# Designing a minibinder against a winged helix-turn-helix protein

A methionine sits on a strand at the middle of this binding site, its flexible, greasy side chain surrounded by a valine, a tyrosine, a histidine and several lysines. It belongs to our target, a winged helix-turn-helix domain-containing protein from the Enterobacter cloacae complex.

The target sequence, possibly one domain of the protein: MNRLINCYGNFESERLKIKNNRVVYLKSNHAMIKLAKNQHKLLICLIAEINCKQKIIERLWGGGDTSHDNKYNQLIFKLRKSLSAAGFPDDTILTIHRYGVCLNKNLLVKKTDPLLMKHDTLI

The starting binder, 64 residues forming three helices: QNEDEAFLIELARYLAKLSKGFKNDKKKQRRFLRYVRKFVSGEASPSEEAEFFRLYQELNKAQQ

The two are predicted to dock like this:
Amino acid sequence: MNRLINCYGNFESERLKIKNNRVVYLKSNHAMIKLAKNQHKLLICLIAEINCKQKIIERLWGGGDTSHDNKYNQLIFKLRKSLSAAGFPDDTILTIHRYGVCLNKNLLVKKTDPLLMKHDTLI
Amino acid sequence: QNEDEAFLIELARYLAKLSKGFKNDKKKQRRFLRYVRKFVSGEASPSEEAEFFRLYQELNKAQQ
Repeated sequence: MNRLINCYGNFESERLKIKNNRVVYLKSNHAMIKLAKNQHKLLICLIAEINCKQKIIERLWGGGDTSHDNKYNQLIFKLRKSLSAAGFPDDTILTIHRYGVCLNKNLLVKKTDPLLMKHDTLI
Repeated sequence: QNEDEAFLIELARYLAKLSKGFKNDKKKQRRFLRYVRKFVSGEASPSEEAEFFRLYQELNKAQQ
């Protein structure tokens, strides 16, 4: 699990910032959006690198019947549509054929920590 | 906290620049800037936040 996520869903990388009020920022172009509750939960799943469809469904709704497949597909579609309308790149959410979905890896690049950078310099 | 403050200052500056897309409607521009201040400070009500995002989306579409 990405250790920059806390239990309230805050996350920050070089390019992405997510606040616990469900506001998501793309730093490179200042795109921002307030996500619906389940869209936000899905995004947090993907940041935690939970990418398997069945594991995503379990995380969001628990195990269950086929009605979750429809909710999953609809949620992915709506999240992509919302992100695109807000100015996020079309390749923000990627399909992994017959497996699930993931975030584009460029959104998960960790910030260079000033303390870590200073430590590396002192070698 | 300092890093979050610097981000919010940069965001506020960007949103102020973006507000020039409303220059032909000064009432709308002033309203947007008021919502920017509330949004950045975390003082926006849910309805004020929704109106902020509606105006923000309008400005973004106008840039294209």

That methionine is target M32, and the binder begins with L11, L15, F39, F52, F53 and Y56 against it. All structures here are computer models, and every effect on binding is predicted from them rather than measured. Each design is made from the best one so far, the incumbent, and compared with it.

1. Problem: Binder N60, on helix 3, has no steady contact with the target. What does N60H do? Solution: Predicted binding is about the same, so the start remains the incumbent. The model cannot place this design reliably, leaving the histidine's contacts unknown.

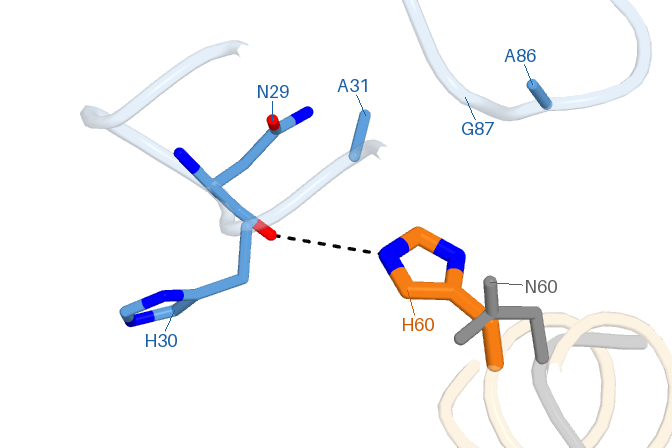
N60H near target N29, H30 and A31, with the old side chain gray, the new one orange and target residues blue. Each close-up shows one of several predicted models, with close polar atoms joined by dashes; a bond that most other predictions lack is treated as absent in the text.

2. Problem: On helix 1, D4 forms a salt bridge with target K17, L11 touches target Y25 and M32, Y14 meets target H30, and G21 has no steady partner. How do D4E, L11A, Y14E and G21D fare together? Solution: The design is predicted to bind worse and is dropped. Its placement is uncertain. Lost nonpolar surface at positions 11 and 14 may matter, but no single change can be blamed.

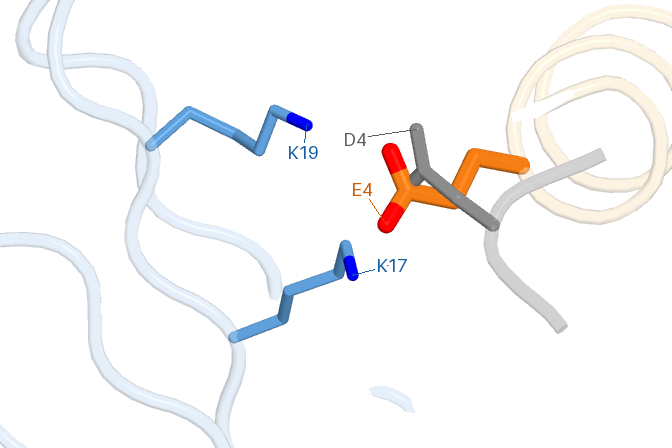
D4E, overlaid on the earlier pose, beside target K17 and K19.

3. Problem: Binder L11 lies against target Y25 and M32. What happens with the shorter side chain of L11V? Solution: The change is expected to help, and it enters the incumbent. V11 still touches Y25 but no longer reaches M32. The contacts alone do not explain the gain, though a smaller residue may relieve crowding.

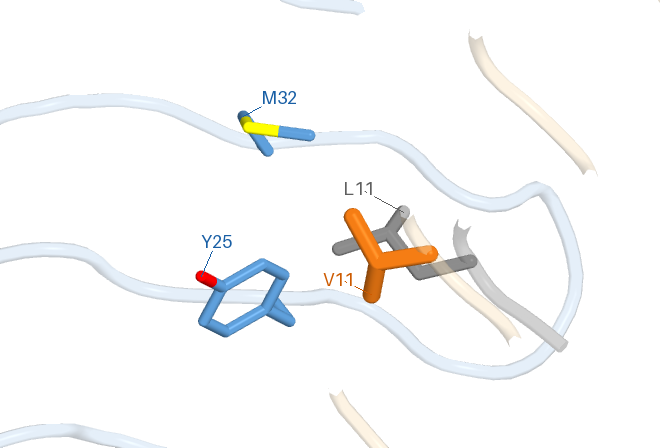
L11V with target Y25 and M32.

4. Problem: From helix 2, F39 rests on target V23 and M32. What comes of F39M? Solution: It is computed to be unfavorable, so F39 stays. No dependable pose emerges. Methionine is also hydrophobic, but its flexible chain may fill this space less well than a rigid ring.

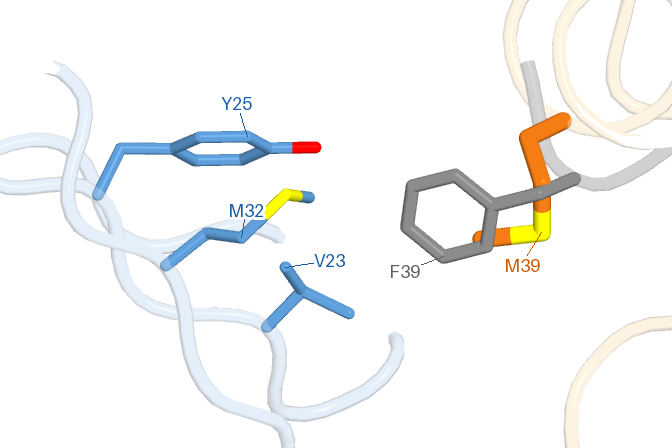
F39M with target V23, Y25 and M32.

5. Problem: Binder F7 touches target K17 and Y25, while L15, F52 and Y56 surround target M32. Y56 also hydrogen bonds to the target backbone at H30 and M32. What about F7L, L15P, F52L and Y56K? Solution: This design is predicted to bind far worse and is set aside. Its contacts are unresolved. Removing three rings and putting proline inside a helix could each contribute.

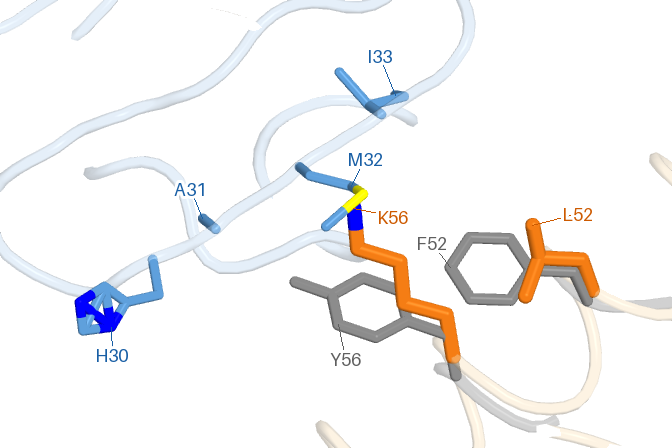
Y56K and F52L, overlaid on the earlier pose, near target H30, A31, M32 and I33.

6. Problem: Binder L8 only grazes target Y25. Does L8P matter? Solution: It is expected to hurt, and leucine stays. There is no reliable pose to inspect, but proline lacks the backbone hydrogen that helices use for bonding, so it probably distorts helix 1.

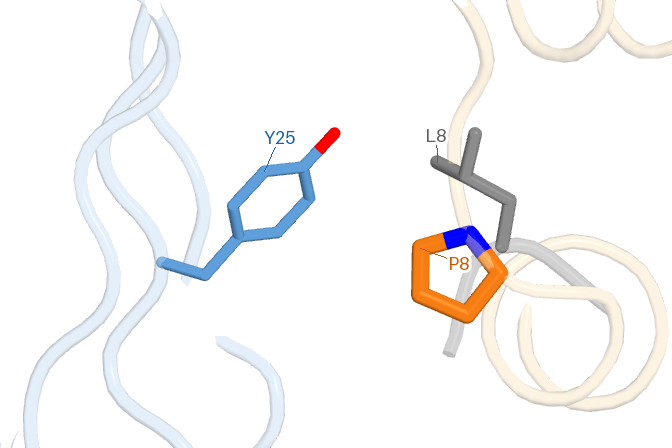
L8P, overlaid on the earlier pose, beside target Y25.

7. Problem: Binder F7 contacts target K17 and Y25, and E49 forms a salt bridge with target K34. L8 and N60 brush target Y25 and A86, respectively. What follows from F7R, L8A, E49H and N60Y? Solution: The set is computed to be highly unfavorable and is discarded. The pose is uncertain, though adding a positive charge and removing a negative one near target lysines is a plausible cost.

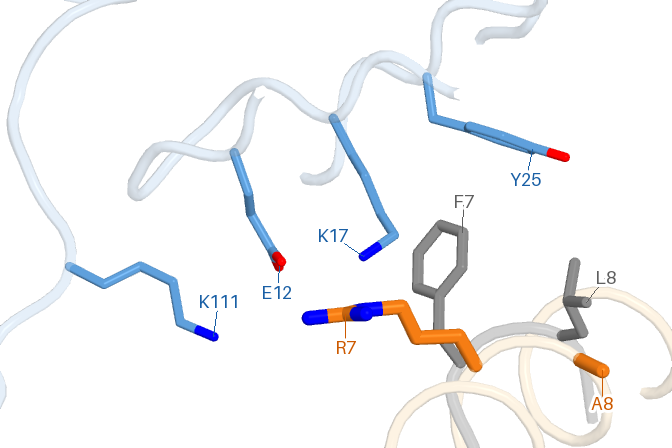
F7R and L8A, overlaid on the earlier pose, with target E12, K17, Y25 and K111.

8. Problem: Binder Y56 leans on target M32 and hydrogen bonds to the nearby target backbone. How does Y56W compare? Solution: Predicted binding is far worse, so tyrosine stays. The model finds no convincing placement. Tryptophan is bulkier and has no hydroxyl, which suggests that being aromatic is not enough here.

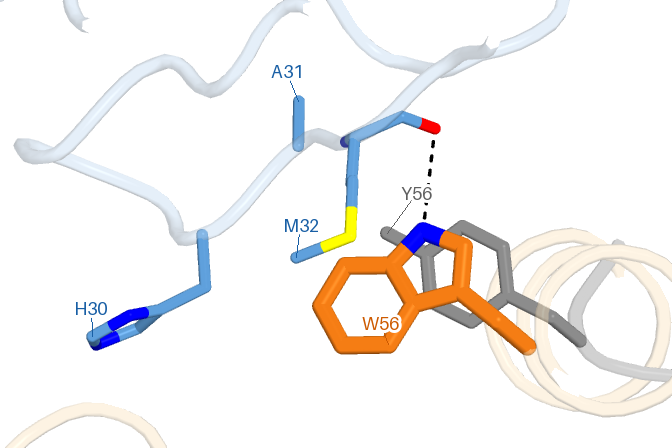
Y56W with target H30, A31 and M32.

9. Problem: Binder L15, F39 and Y56 all touch target M32, while E49 pairs with target K34. What do L15M, F39Y, E49Y and Y56H do? Solution: Together they are expected to hurt greatly, and none is kept. The new contacts are unknown. Losing the salt bridge and Y56's hydrogen bonds could account for it.

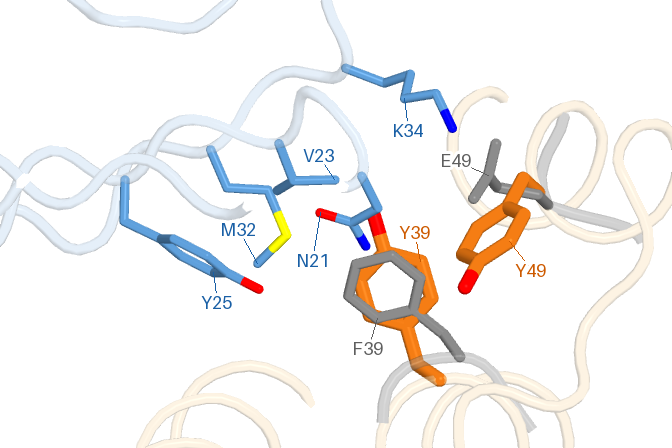
F39Y and E49Y, overlaid on the earlier pose, near target V23, M32 and K34.

10. Problem: Binder F7 lies along target K17 and Y25. What if F7E puts an acid there? Solution: The design is predicted to bind much worse, and F7 remains. No trustworthy pose results. Glutamate could pair with lysine's charged tip, but this spot seems to favor a ring covering the lysine's hydrocarbon stem and the neighboring tyrosine.

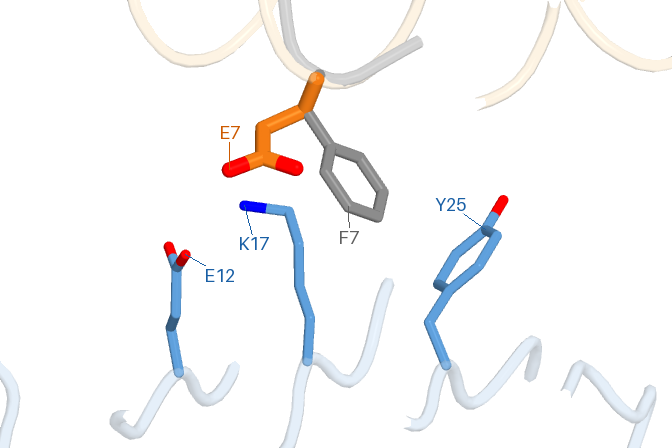
F7E, overlaid on the earlier pose, with target E12, K17 and Y25.

11. Problem: Binder F53 nestles among target V23, M32, I33 and K34. What is the effect of F53E? Solution: It is computed to be strongly unfavorable and goes no further. Its placement is unresolved, but burying a charge on this largely nonpolar patch would likely cost more than K34 could repay.

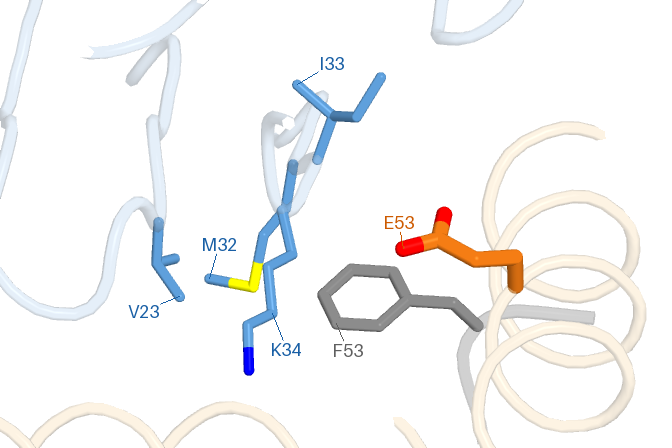
F53E with target V23, M32, I33 and K34.

12. Problem: Binder F7 meets target K17 and Y25, Y14 meets target H30, and F39 and F52 flank target M32. How do F7I, Y14W, F39E and F52Y fare? Solution: Far worse binding is predicted, and the incumbent stands. A charge in the hydrophobic cluster at position 39 is one suspect and the lost ring at 7 another, but this design has no clear pose and cannot separate them.

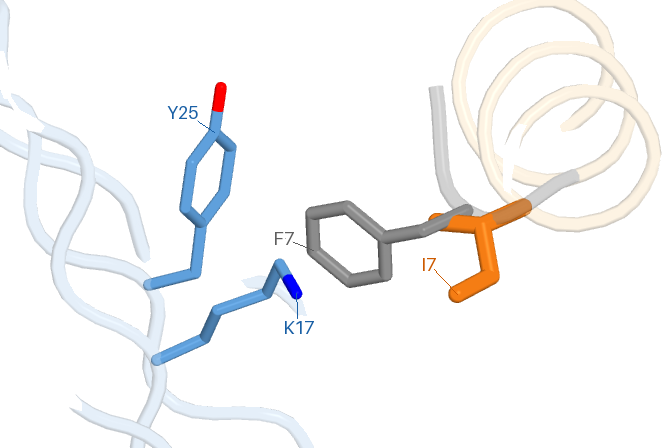
F7I, overlaid on the earlier pose, beside target K17 and Y25.

13. Problem: Binder L15 presses on target M32. What happens when L15A trims it to a methyl group? Solution: This design is predicted to bind far better and becomes the incumbent. A15 has no steady target contact, but the binder shifts. Its E10 now touches and hydrogen bonds to target Y25, and V11 moves from Y25 to M32. Binder D4 loses its salt bridge to target K17, and F39 leaves target V23. Removing bulk probably lets the helices settle into a better fit.

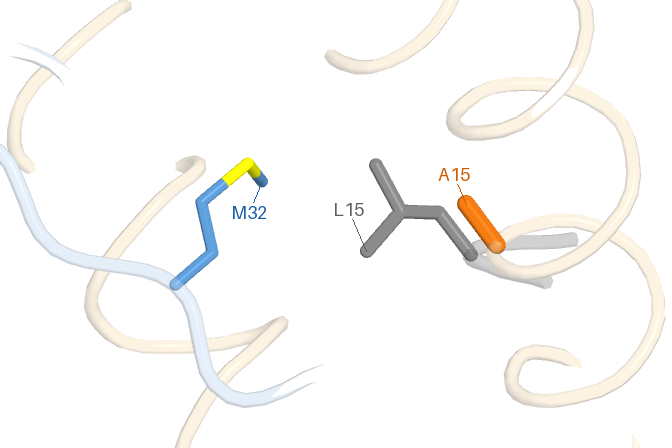
L15A with target M32.

14. Problem: In the shifted pose, binder F7 spans target K17, K19, V23 and Y25. What does F7N do? Solution: It is expected to hurt badly and is not kept. N7 touches and hydrogen bonds to K17 but misses the other three, and binder E10 loses its hold on Y25. A polar bond apparently cannot replace the ring's broad coverage.

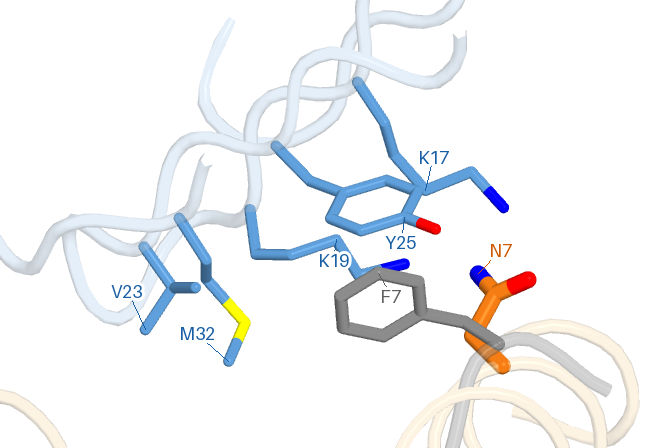
F7N with target K17, K19, V23 and Y25.

15. Problem: What if the same F7, lying across target K17, K19, V23 and Y25, takes a branched hydrophobic side chain through F7I? Solution: The change is computed to be very unfavorable, so F7 stays. I7 reaches only K17 and Y25. Binder V11 regains Y25, but binder E3 ends up near the like charge of target E12. Reduced coverage, perhaps with some repulsion, is the likely cause.

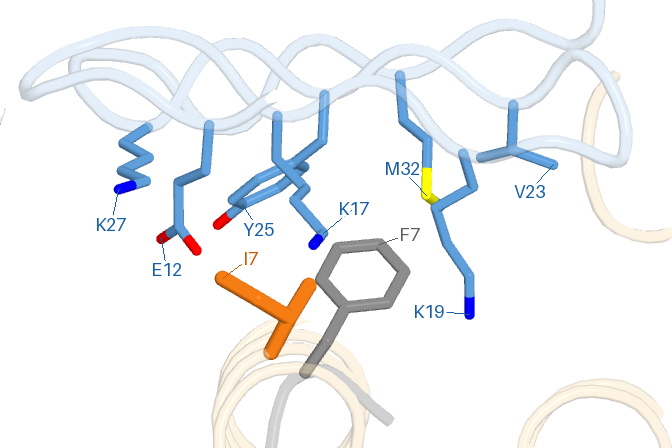
F7I with target E12, K17, K19, V23 and Y25.

16. Problem: Binder Y56 now sits on target M32 and hydrogen bonds to the backbone of target H30. How does Y56N fare? Solution: The design is predicted to bind far worse and is dropped. Its contacts cannot be assigned. Asparagine can form hydrogen bonds, but is probably too short to reach that backbone and cover the methionine.

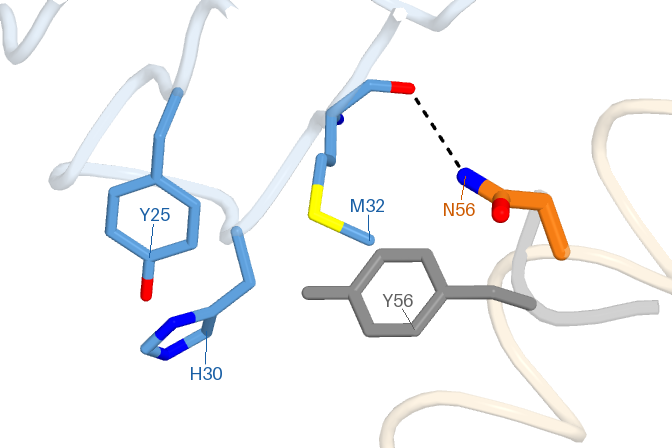
Y56N with target Y25, H30 and M32.

17. Problem: Binder E3 skims target K17, while F39 and E58 have no steady target partner. N60 touches target H30 and hydrogen bonds to the target backbone at N29 and H30. What comes of E3S, F39W, E58K and N60H? Solution: The combination is expected to help, and all four changes join the incumbent. W39 reaches target M32, and H60 keeps the N29 bond while resting on target A31. S3 and K58 make no steady contact. The larger ring at 39 may fill space opened by the shift, but the credit cannot be divided.

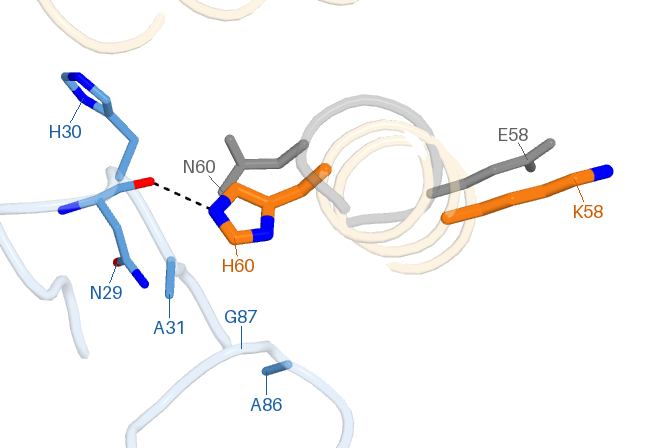
N60H and E58K with target N29, H30, A31 and A86.

18. Problem: Binder Y14 lies against target H30. What does Y14H change? Solution: It is computed to be roughly neutral, so the incumbent keeps Y14. H14 still touches H30, although binder W39 loses contact with target M32. Either ring seems adequate here.

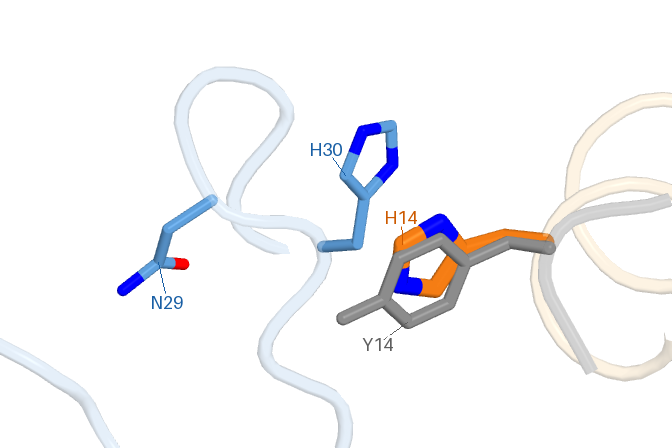
Y14H with target N29 and H30.

19. Problem: Binder F7 currently covers target K17, K19 and Y25. What about the larger ring of F7W? Solution: Predicted binding is essentially unchanged, and F7 is retained. W7 keeps those contacts and adds target V23, while binder E10 trades its packing against Y25 for target H30. Phenylalanine may already supply most of what a ring can offer here.

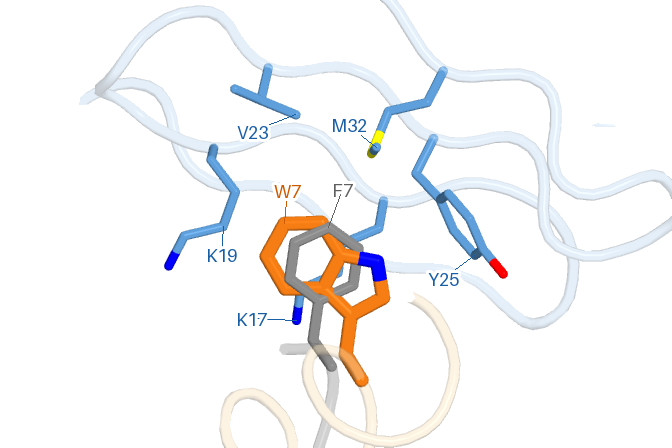
F7W with target K17, K19, V23 and Y25.

The best overall is design 17, which carries E3S, L11V, L15A, F39W, E58K and N60H. It is predicted to bind far better than the start, and its interface is modelled with confidence.

Its sequence: QNSDEAFLIEVARYAAKLSKGFKNDKKKQRRFLRYVRKWVSGEASPSEEAEFFRLYQKLHKAQQ

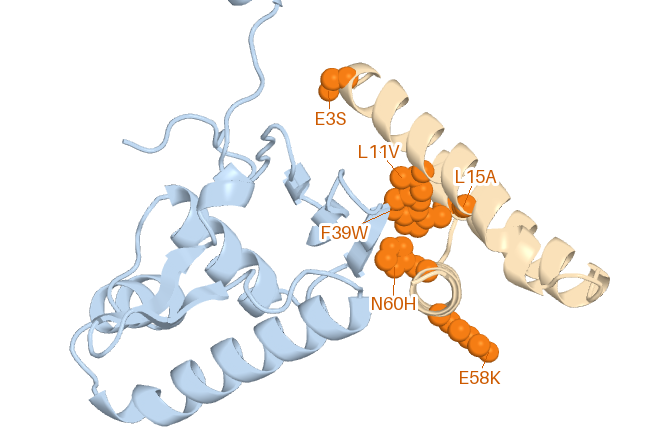
The final complex, with the target pale blue, the binder pale orange and side chains that differ from the start as orange spheres.

So what does this target want? The predictions favor an aromatic cluster around target M32, made of binder W39, F52, F53 and Y56, with smaller residues nearby: valine at 11 and especially alanine at 15. Position 56 favors tyrosine, which both covers the methionine and bonds to the target backbone. Position 7 favors phenylalanine or tryptophan across target K17, K19 and Y25, while position 14 accepts tyrosine or histidine against target H30.

Polar contacts complete the modelled interface, though their separate contributions are unknown. Binder D4 and E49 pair with target K19 and K34, E10 bonds to target Y25, and Q57 and H60 bond to the target backbone at M32 and N29. The predictions argue against acids at binder positions 7 and 53, smaller nonaromatic residues at 7, methionine at 39, tryptophan or asparagine at 56, and proline within helix 1.